Nanobody edits against a GIY-YIG domain-containing protein

Target, a GIY-YIG domain-containing protein from Bacteria candidate phyla: MPFVYILKSLKDGRYYIGSTINIQQRLKSHQDGYNHSTKRMGRLELVLYQEYDTIQKARKIEIKLKRLKRHDYIDKIVKDGHINIRP

Starting nanobody, numbered sequentially along the chain: EVQLVESGGGLVQAGGSLGLSCSASGLTISDYLMGWYRQAPGKQREFVARIYRDGSTDYADTVKGRFTISRDNAKNTVYLQMNSLKPEDTAVYYCSSLGQSVENYWGQGTLVTVSS

Predicted structure:
């Protein structure tokens, strides 16, 4: 099942945004320190996940979230508990 | 079986204070991102406060300075102290837990009514 997910570094408050078809395996990889993008971010907290119909939609949302380049925009989405950005 | 049970809701006048509790069983709250959300009639559920596994906290802008989330890991209980209450704070308040492996549990909610 396709998901977009957001992790927060509790060390410095930075967000990591990802998408996957196998969220359990992907989260385990982050937690075990096997993900190169996040292994230097310290302790990570899953703060949001949202299911999508297709991986193509999930990746499009991931790209849009990354393009915001604004911590405060991601922070509001995480606090709202859902992503309402449109393609 | 995981259960989150909220208590402490009731009727309070504007400017007053109220403390909510969320008693957890079937999970250890220190392993979860714990939080409070609220839903007023006819509105979407909105974020109020959260406490991360390391004890740090976040708040909605509308409640900053008035509300405090805390927890007692020994009692497996999360709290929300609400001060300087306004009629706009009237809602059903829900305790939430977010596991680090896509598991999410909610309580049944407790009603807070703030009269003017």
């Amino acid at each position: 099942m396709p998901f977009v997910y957001i992790l927060k570094s509790l060390k410095d408050g930075r967000y990591y945004i990802g998408s996957t078809i196998n969220i359990q395996q992907r989260l385990k990889s982050h937690q075990d320190g096997y993900n190169h993008s996040t292994k230097r971010m310290g302790r990570l907290e899953l703060v949001l996940y949202q299911e999508y119909d297709t991986i193509q939609k999930a990746r499009k949302i991931e790209i849009k979230l990354k393009r915001l380049k604004r911590h405060d925009y991601i922070d509001k989405i995480v606090k709202d508990g859902h992503i309402n950005i449109r393609p | 079986e995981v259960q989150l049970v909220e208590s402490g809701g009731g009727l309070v006048q504007a400017g007053g204070s109220l403390g909510l509790s969320c008693s957890a069983s079937g999970l250890t709250i220190s392993d979860y991102l714990m939080g409070w959300y609220r839903q007023a009639p006819g509105k979407q559920r909105e974020f109020v406060a959260r406490i991360y596994r390391d004890g740090s906290t976040d708040y909605a802008d509308t409640v900053k300075g008035r509300f405090t989330i805390s927890r007692d890991n020994a009692k497996n209980t999360v709290y929300l102290q609400m001060n300087s209450l306004k009629p706009e704070d009237t809602a059903v308040y829900y305790c939430s837990s977010l596991g680090q492996s896509v598991e999410n549990y909610w309580g049944q909610g407790t009603l807070v009514t703030v009269s003017s």

All structures and binding effects here are predictions from computer-generated interfaces, not measurements.

1. Q: With the starting nanobody as the baseline, what do Leu33→Val in CDR1 and Ser101→Asn in CDR3 do? A: The predicted effect is negative, so the baseline stays. Leu33 rests against target Glu45 and Val47, and the backbone of Ser101 hydrogen-bonds to target Gln24. The mutant cannot be placed reliably. Shorter valine may fall short of the target, but either edit could be responsible.

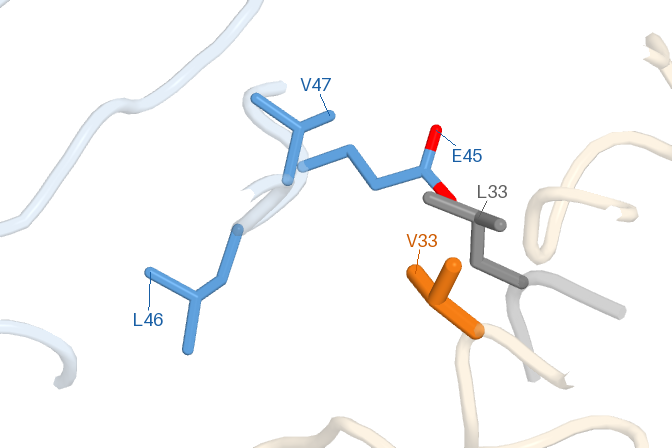
Leu33→Val beside target Glu45, Leu46 and Val47, with the old side chain gray, the new one orange and target residues blue. Throughout, dashed lines are the polar contacts of just the one model drawn; the text goes by what most predictions agree on, which may be fewer bonds.

2. Q: What follows from Arg53→Thr in CDR2 with Gln100→Trp in CDR3? A: The predicted effect is strongly positive, and both edits enter the baseline. Arg53 forms a salt bridge with target Glu45 but lies near the like-charged target Arg43. Neutral threonine hydrogen-bonds to both, through its side chain and backbone. Tryptophan gives up glutamine's hydrogen bond to the target Leu46 backbone, keeps contact with Glu45 and Leu46, and also reaches Leu7, Leu27, Gln31 and Leu44. Binder Val102 gains a backbone hydrogen bond to target Tyr49. Less repulsion and a better-covered leucine patch are plausible reasons, though this mutant cannot separate them.

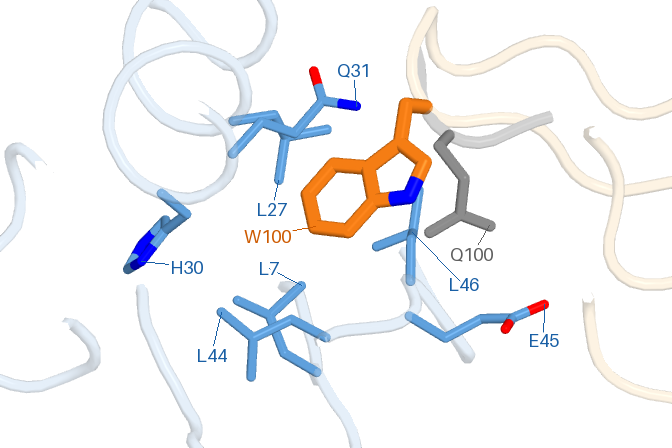
Gln100→Trp among target Leu7, Leu27, Gln31, Leu44, Glu45 and Leu46.

3. Q: How does Leu98→Ile in CDR3 fare? A: Its predicted effect is neutral, and leucine stays. Isoleucine keeps contact with target Leu46 and Tyr49 but loses Val47, while binder Glu103 and Asn104 gain hydrogen bonds to Tyr49. The loss and gains may cancel.

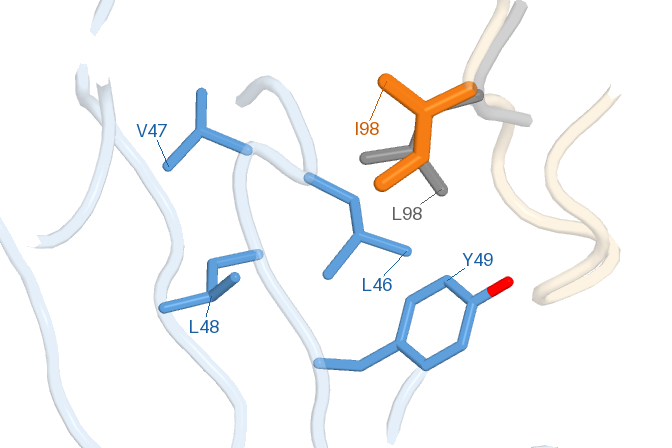
Leu98→Ile beside target Leu46, Val47 and Tyr49.

4. Q: What does Asn104→Gln in CDR3 do? A: The prediction is essentially unchanged, so the edit is not kept. Asparagine lies against target Tyr49, whereas the longer glutamine only grazes it, suggesting that this contact contributes little.

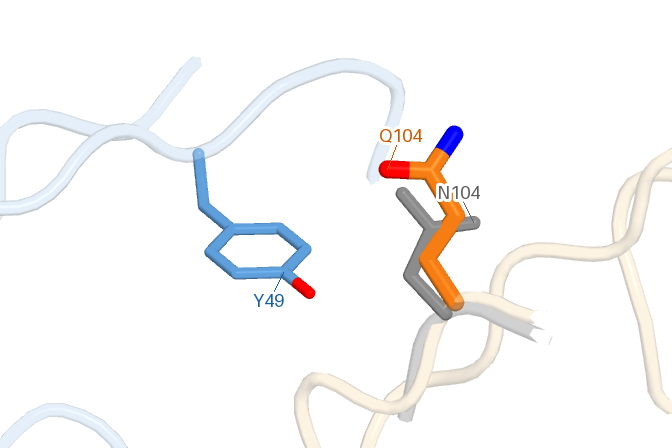
Asn104→Gln near target Tyr49.

5. Q: What happens with Arg50→Tyr in CDR2 and Gly99→Ile in CDR3? A: The pair has a strongly negative predicted effect. Arg50 hydrogen-bonds to the backbone of target Val78, and Gly99 just brushes target Leu46. The mutant has no dependable modelled position. Tyrosine may miss that hydrogen bond, or isoleucine may crowd the loop.

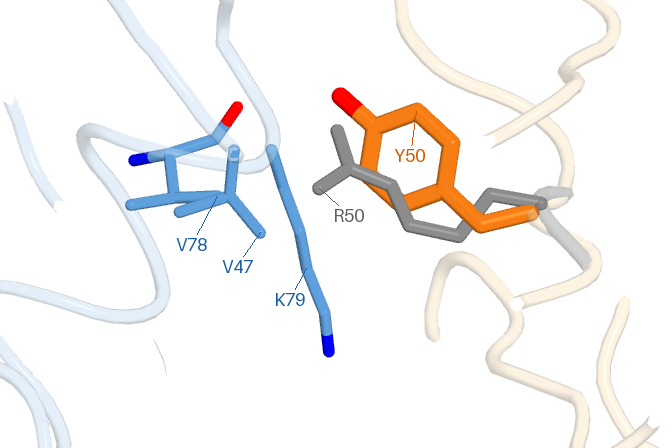
Arg50→Tyr, overlaid on the baseline pose, with target Val47, Val78 and Lys79.

6. Q: How do Asp54→Arg in CDR2 and Gly99→Lys in CDR3 compare with the baseline? A: Their predicted effect is strongly negative. Asp54 touches target Leu10, and Gly99 sits at the edge of target Leu46. No convincing complex emerges for the mutant. Arginine could be repelled by nearby target Arg43, or position 99 may lack room for a side chain; neither edit is tested alone.

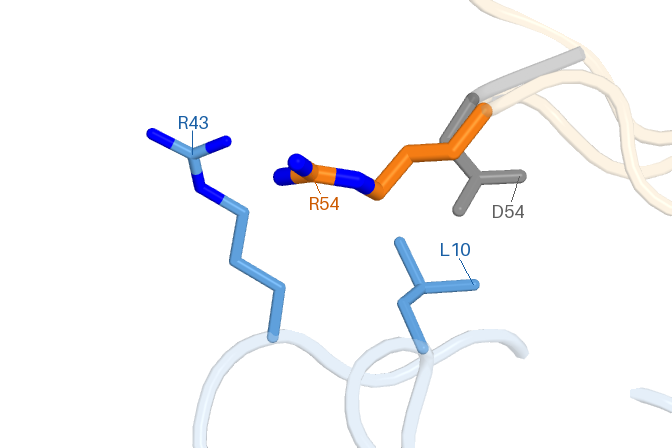
Asp54→Arg near target Leu10 and Arg43.

7. Q: What comes of Leu33→His in CDR1 with Tyr52→Glu in CDR2? A: Together they are predicted to have a large negative effect, and the mutant's placement is uncertain. Leu33 offers a nonpolar surface to target Val47 and Glu45. Tyr52 hydrogen-bonds to target Lys8 and lies across Lys8, Leu10 and Glu45. Both replacements are more polar and may cover this surface poorly, with glutamate also bringing a like charge toward Glu45.

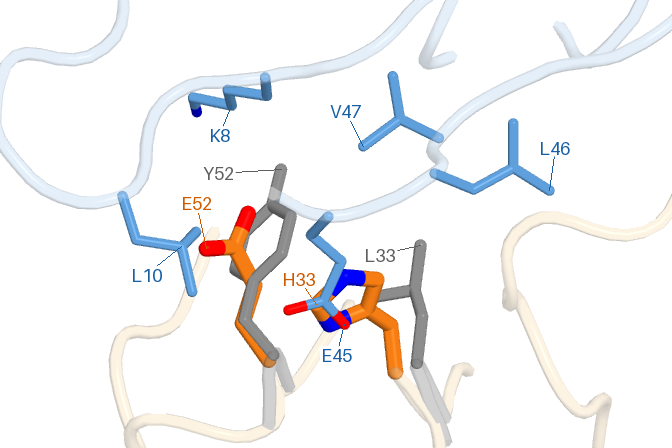
Tyr52→Glu and Leu33→His, overlaid on the baseline pose, with target Lys8, Leu10, Glu45 and Val47.

8. Q: What is the result of Glu103→Asp in CDR3? A: The predicted effect is positive, and Asp103 joins Thr53 and Trp100 in the baseline. The edit shortens the side chain and keeps its charge. Both residues make only glancing contact with target Tyr49, so the contacts do not explain the gain.

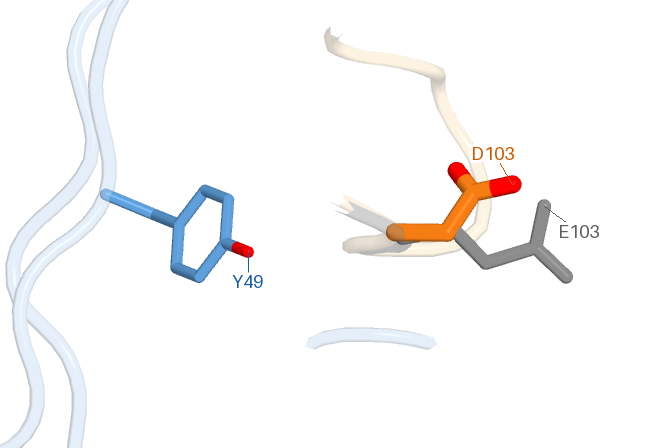
Glu103→Asp near target Tyr49.

9. Q: What about Asp103→Ile in CDR3? A: Here the predicted effect is strongly negative, and aspartate stays. Isoleucine also just skims target Tyr49, so the contacts again offer no explanation. This peripheral position may suit an acidic side chain better than a hydrophobic one with little to bury itself against.

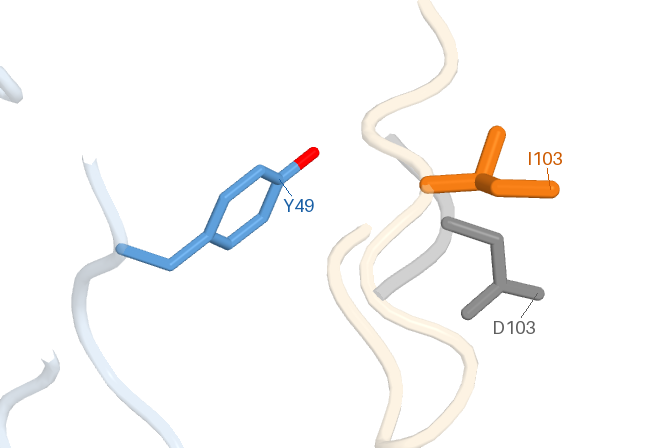
Asp103→Ile near target Tyr49.

10. Q: How does Tyr59→Lys in CDR2 fare? A: The predicted effect is negligible, and tyrosine remains. Either residue scarcely meets target Lys79, which probably explains why such different side chains perform alike.

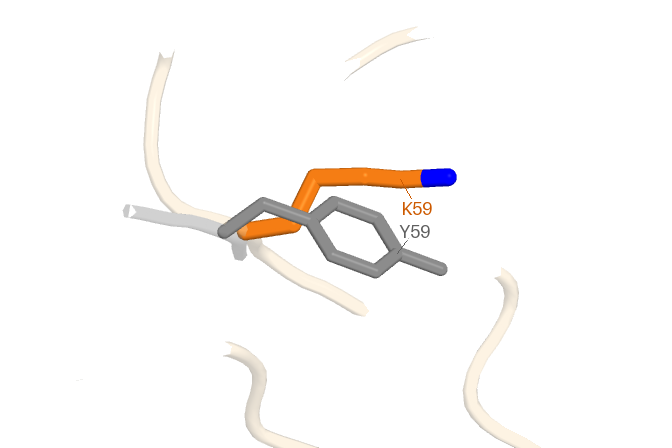
Tyr59→Lys, with no target residue close enough to be drawn.

11. Q: What does Leu33→Lys in CDR1 do? A: A large negative effect is predicted. Leucine contacts target Glu45 and Val47. Lysine might in principle pair with the glutamate, but the mutant finds no reliable fit. Alongside the valine and histidine mutants, which carry other edits too, this suggests that the site prefers leucine's nonpolar character and reach.

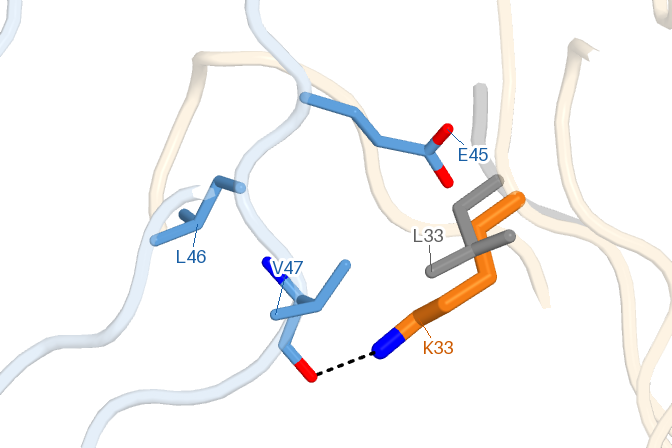
Leu33→Lys beside target Glu45, Leu46 and Val47.

12. Q: What follows from Tyr52→Arg in CDR2? A: This edit is strongly negative in the prediction, leaving the binding arrangement uncertain. Tyrosine supplies a ring against target Lys8, Leu10 and Glu45, plus a hydrogen bond to Lys8. With an opposite charge on each side, a neutral aromatic residue plausibly fits better than either arginine or the earlier glutamate.

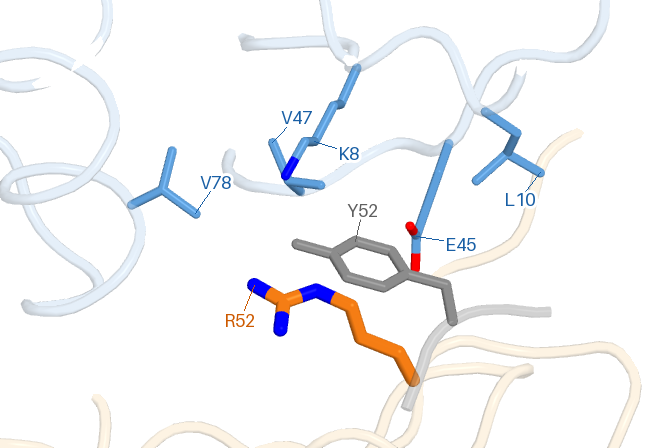
Tyr52→Arg among target Lys8, Leu10, Glu45, Val47 and Val78.

13. Q: What happens when Leu98→Ile and Asn104→Gln are combined in CDR3? A: The predicted effect is neutral, as for each alone, and neither is kept. Ile98 again loses target Val47 while retaining Leu46 and Tyr49. Position 104 goes from a marginal contact with Tyr49 to a hydrogen bond through its own backbone. Both positions appear to tolerate conservative edits.

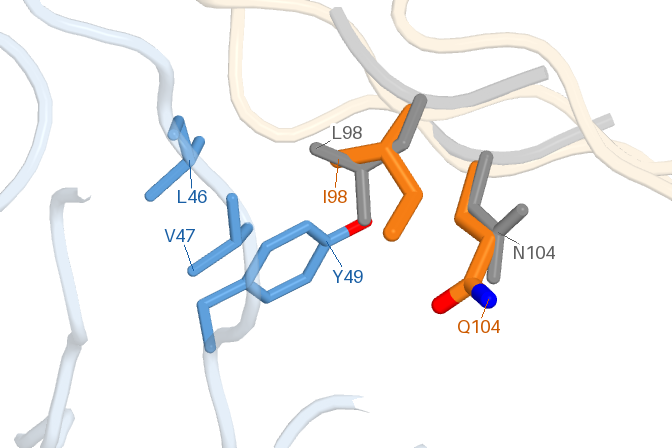
Leu98→Ile and Asn104→Gln with target Leu46, Val47 and Tyr49.

14. Q: How does Trp100→Leu in CDR3 compare with the baseline? A: Its predicted effect is strongly negative. Tryptophan spans target Leu7, Leu44, Glu45 and Leu46 in the strands and Leu27 and Gln31 in a helix. The leucine mutant cannot be positioned with confidence. Hydrophobicity alone seems insufficient, and the broad ring is probably needed to bridge the patch.

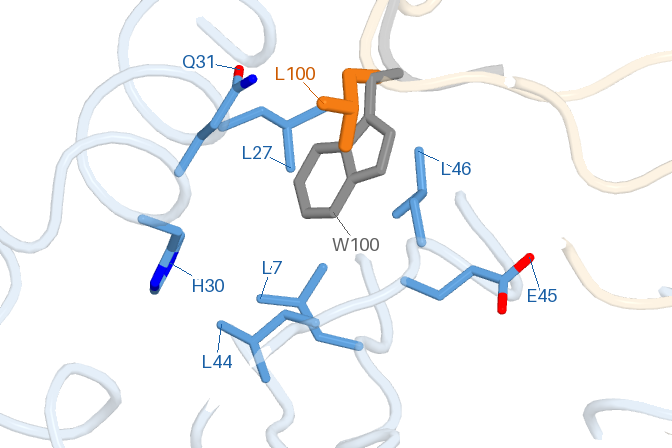
Trp100→Leu among target Leu7, Leu27, Gln31, Leu44, Glu45 and Leu46.

15. Q: What is the result of Tyr32→Val in CDR1? A: The effect is predicted to be negative, so tyrosine stays. Both residues only brush target Glu45, but the mutant loses the hydrogen bond from the binder's Thr53 backbone to target Arg43. Tyr32 may therefore act indirectly, by supporting CDR2.

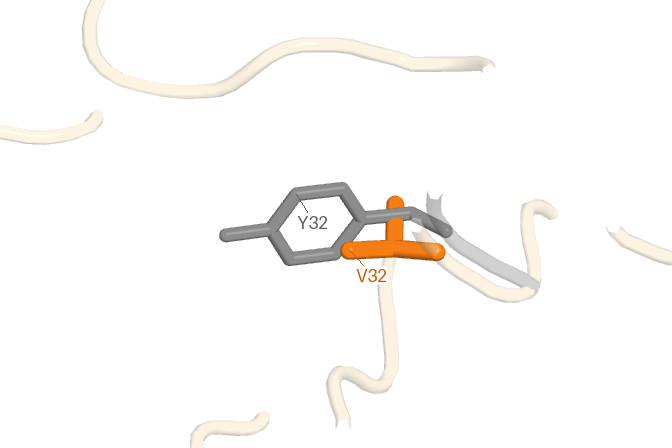
Tyr32→Val, with no target residue close enough to be drawn.

16. Q: What does Asp58→Gly in CDR2 do? A: The prediction shows a large negative effect. Aspartate forms a salt bridge with target Lys8 and touches target Lys79. Glycine has no side chain for either role and may also loosen the backbone. The mutant yields no trustworthy complex.

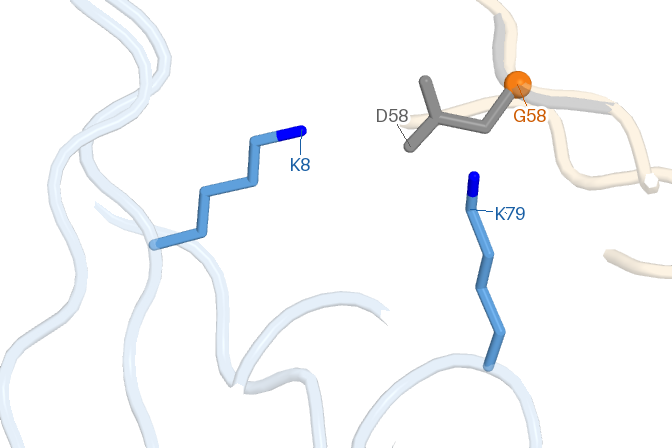
Asp58→Gly, overlaid on the baseline pose, with target Lys8 and Lys79.

17. Q: What comes of Asp58→Tyr in CDR2 with Trp100→Gln in CDR3? A: Their combined predicted effect is strongly negative, with no reliable placement. Tyrosine cannot form aspartate's salt bridge to target Lys8, and glutamine, the starting residue, lacks the ring that covers the target's leucine patch. Either loss could account for the result.

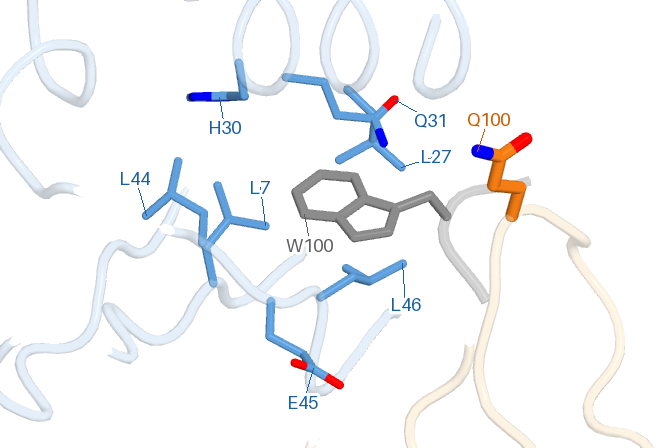
Trp100→Gln, overlaid on the baseline pose, with target Leu7, Leu27, Gln31, Leu44, Glu45 and Leu46.

18. Q: How does Thr53→Arg in CDR2 fare? A: Restoring the starting residue has a strongly negative predicted effect. Arginine regains its salt bridge with target Glu45 and its hydrogen bond to the target Leu44 backbone. However, threonine's hydrogen bonds to target Arg43 and Glu45 go, and binder Tyr52 no longer lies against target Lys8. Since Trp100 is still present, Thr53 matters in its own right, probably because a small polar residue lets the loop sit closely.

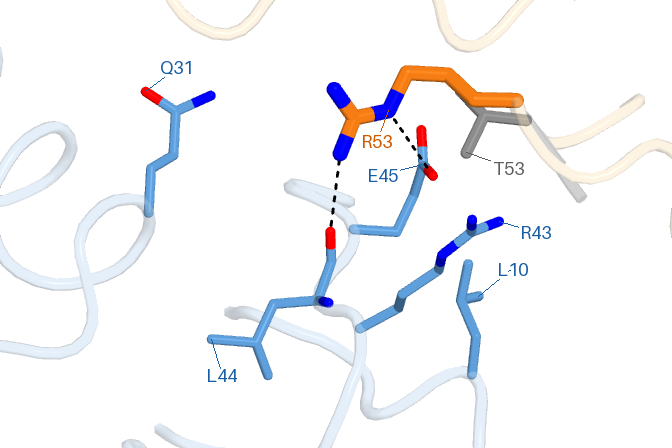
Thr53→Arg near target Leu10, Arg43, Leu44 and Glu45.

19. Q: What happens with Trp100→Thr and Ser101→Gln in CDR3? A: The predicted effect is strongly negative, and the mutant's position is unresolved. Threonine is probably too small to cover tryptophan's patch around target Leu27 and Leu46. Ser101 bonds to target Gln24 through its backbone, which glutamine could also do in principle, so that edit's contribution is unclear.

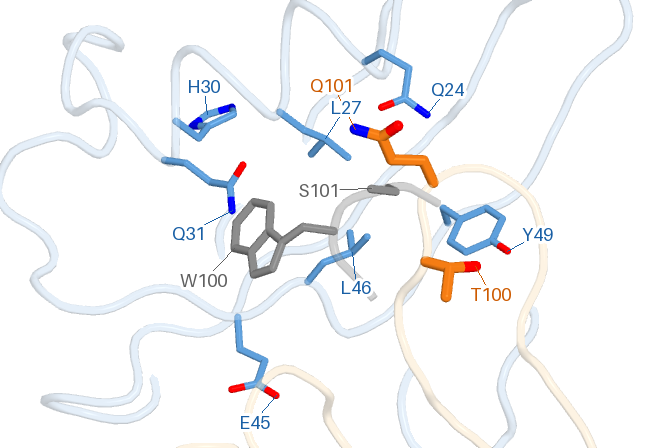
Trp100→Thr and Ser101→Gln, overlaid on the baseline pose, with target Gln24, Leu27, Gln31, Glu45 and Leu46.

The best design overall carries Arg53→Thr, Gln100→Trp and Glu103→Asp. It is predicted to be far better than the start and has a confidently modelled interface.

Final nanobody: EVQLVESGGGLVQAGGSLGLSCSASGLTISDYLMGWYRQAPGKQREFVARIYTDGSTDYADTVKGRFTISRDNAKNTVYLQMNSLKPEDTAVYYCSSLGWSVDNYWGQGTLVTVSS

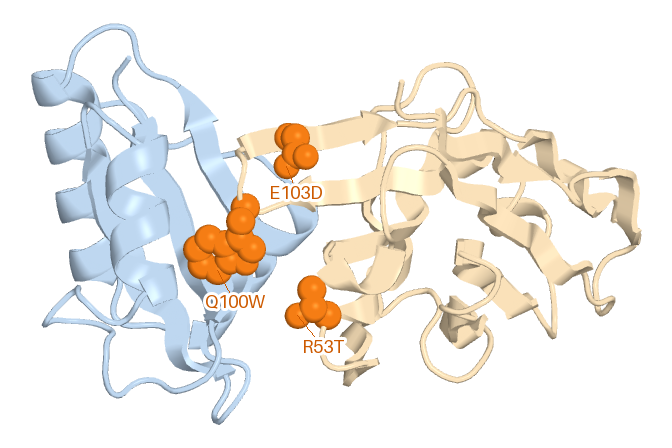
The whole final complex, with the target pale blue, the binder pale orange and side chains that differ from the start as orange spheres.

For this target, the predictions favor a binder that covers the strand from Leu44 to Tyr49 and its neighbours. Binder Trp100 supplies a large aromatic ring for the leucine patch, while Leu33, Leu98 and Val102 add nonpolar contacts around target Val47 and Tyr49. In CDR2, they favor small, polar Thr53 beside target Arg43 and Glu45, aromatic Tyr52 over Lys8 and Leu10, and acidic Asp58 paired with Lys8. Binder Tyr37, Phe47 and Arg50 meet the target around Val78 and Lys79, though none is tested alone.

At the binder's periphery, Asp103 and Tyr32 are preferred despite little direct contact, while positions 59, 98 and 104 tolerate the edits tried. The predictions argue against shrinking Trp100, removing the acid at 58, placing a positive charge at 33, 52 or 53, or putting isoleucine at 103. Larger residues at Gly99 also look risky, although they appear only alongside other edits.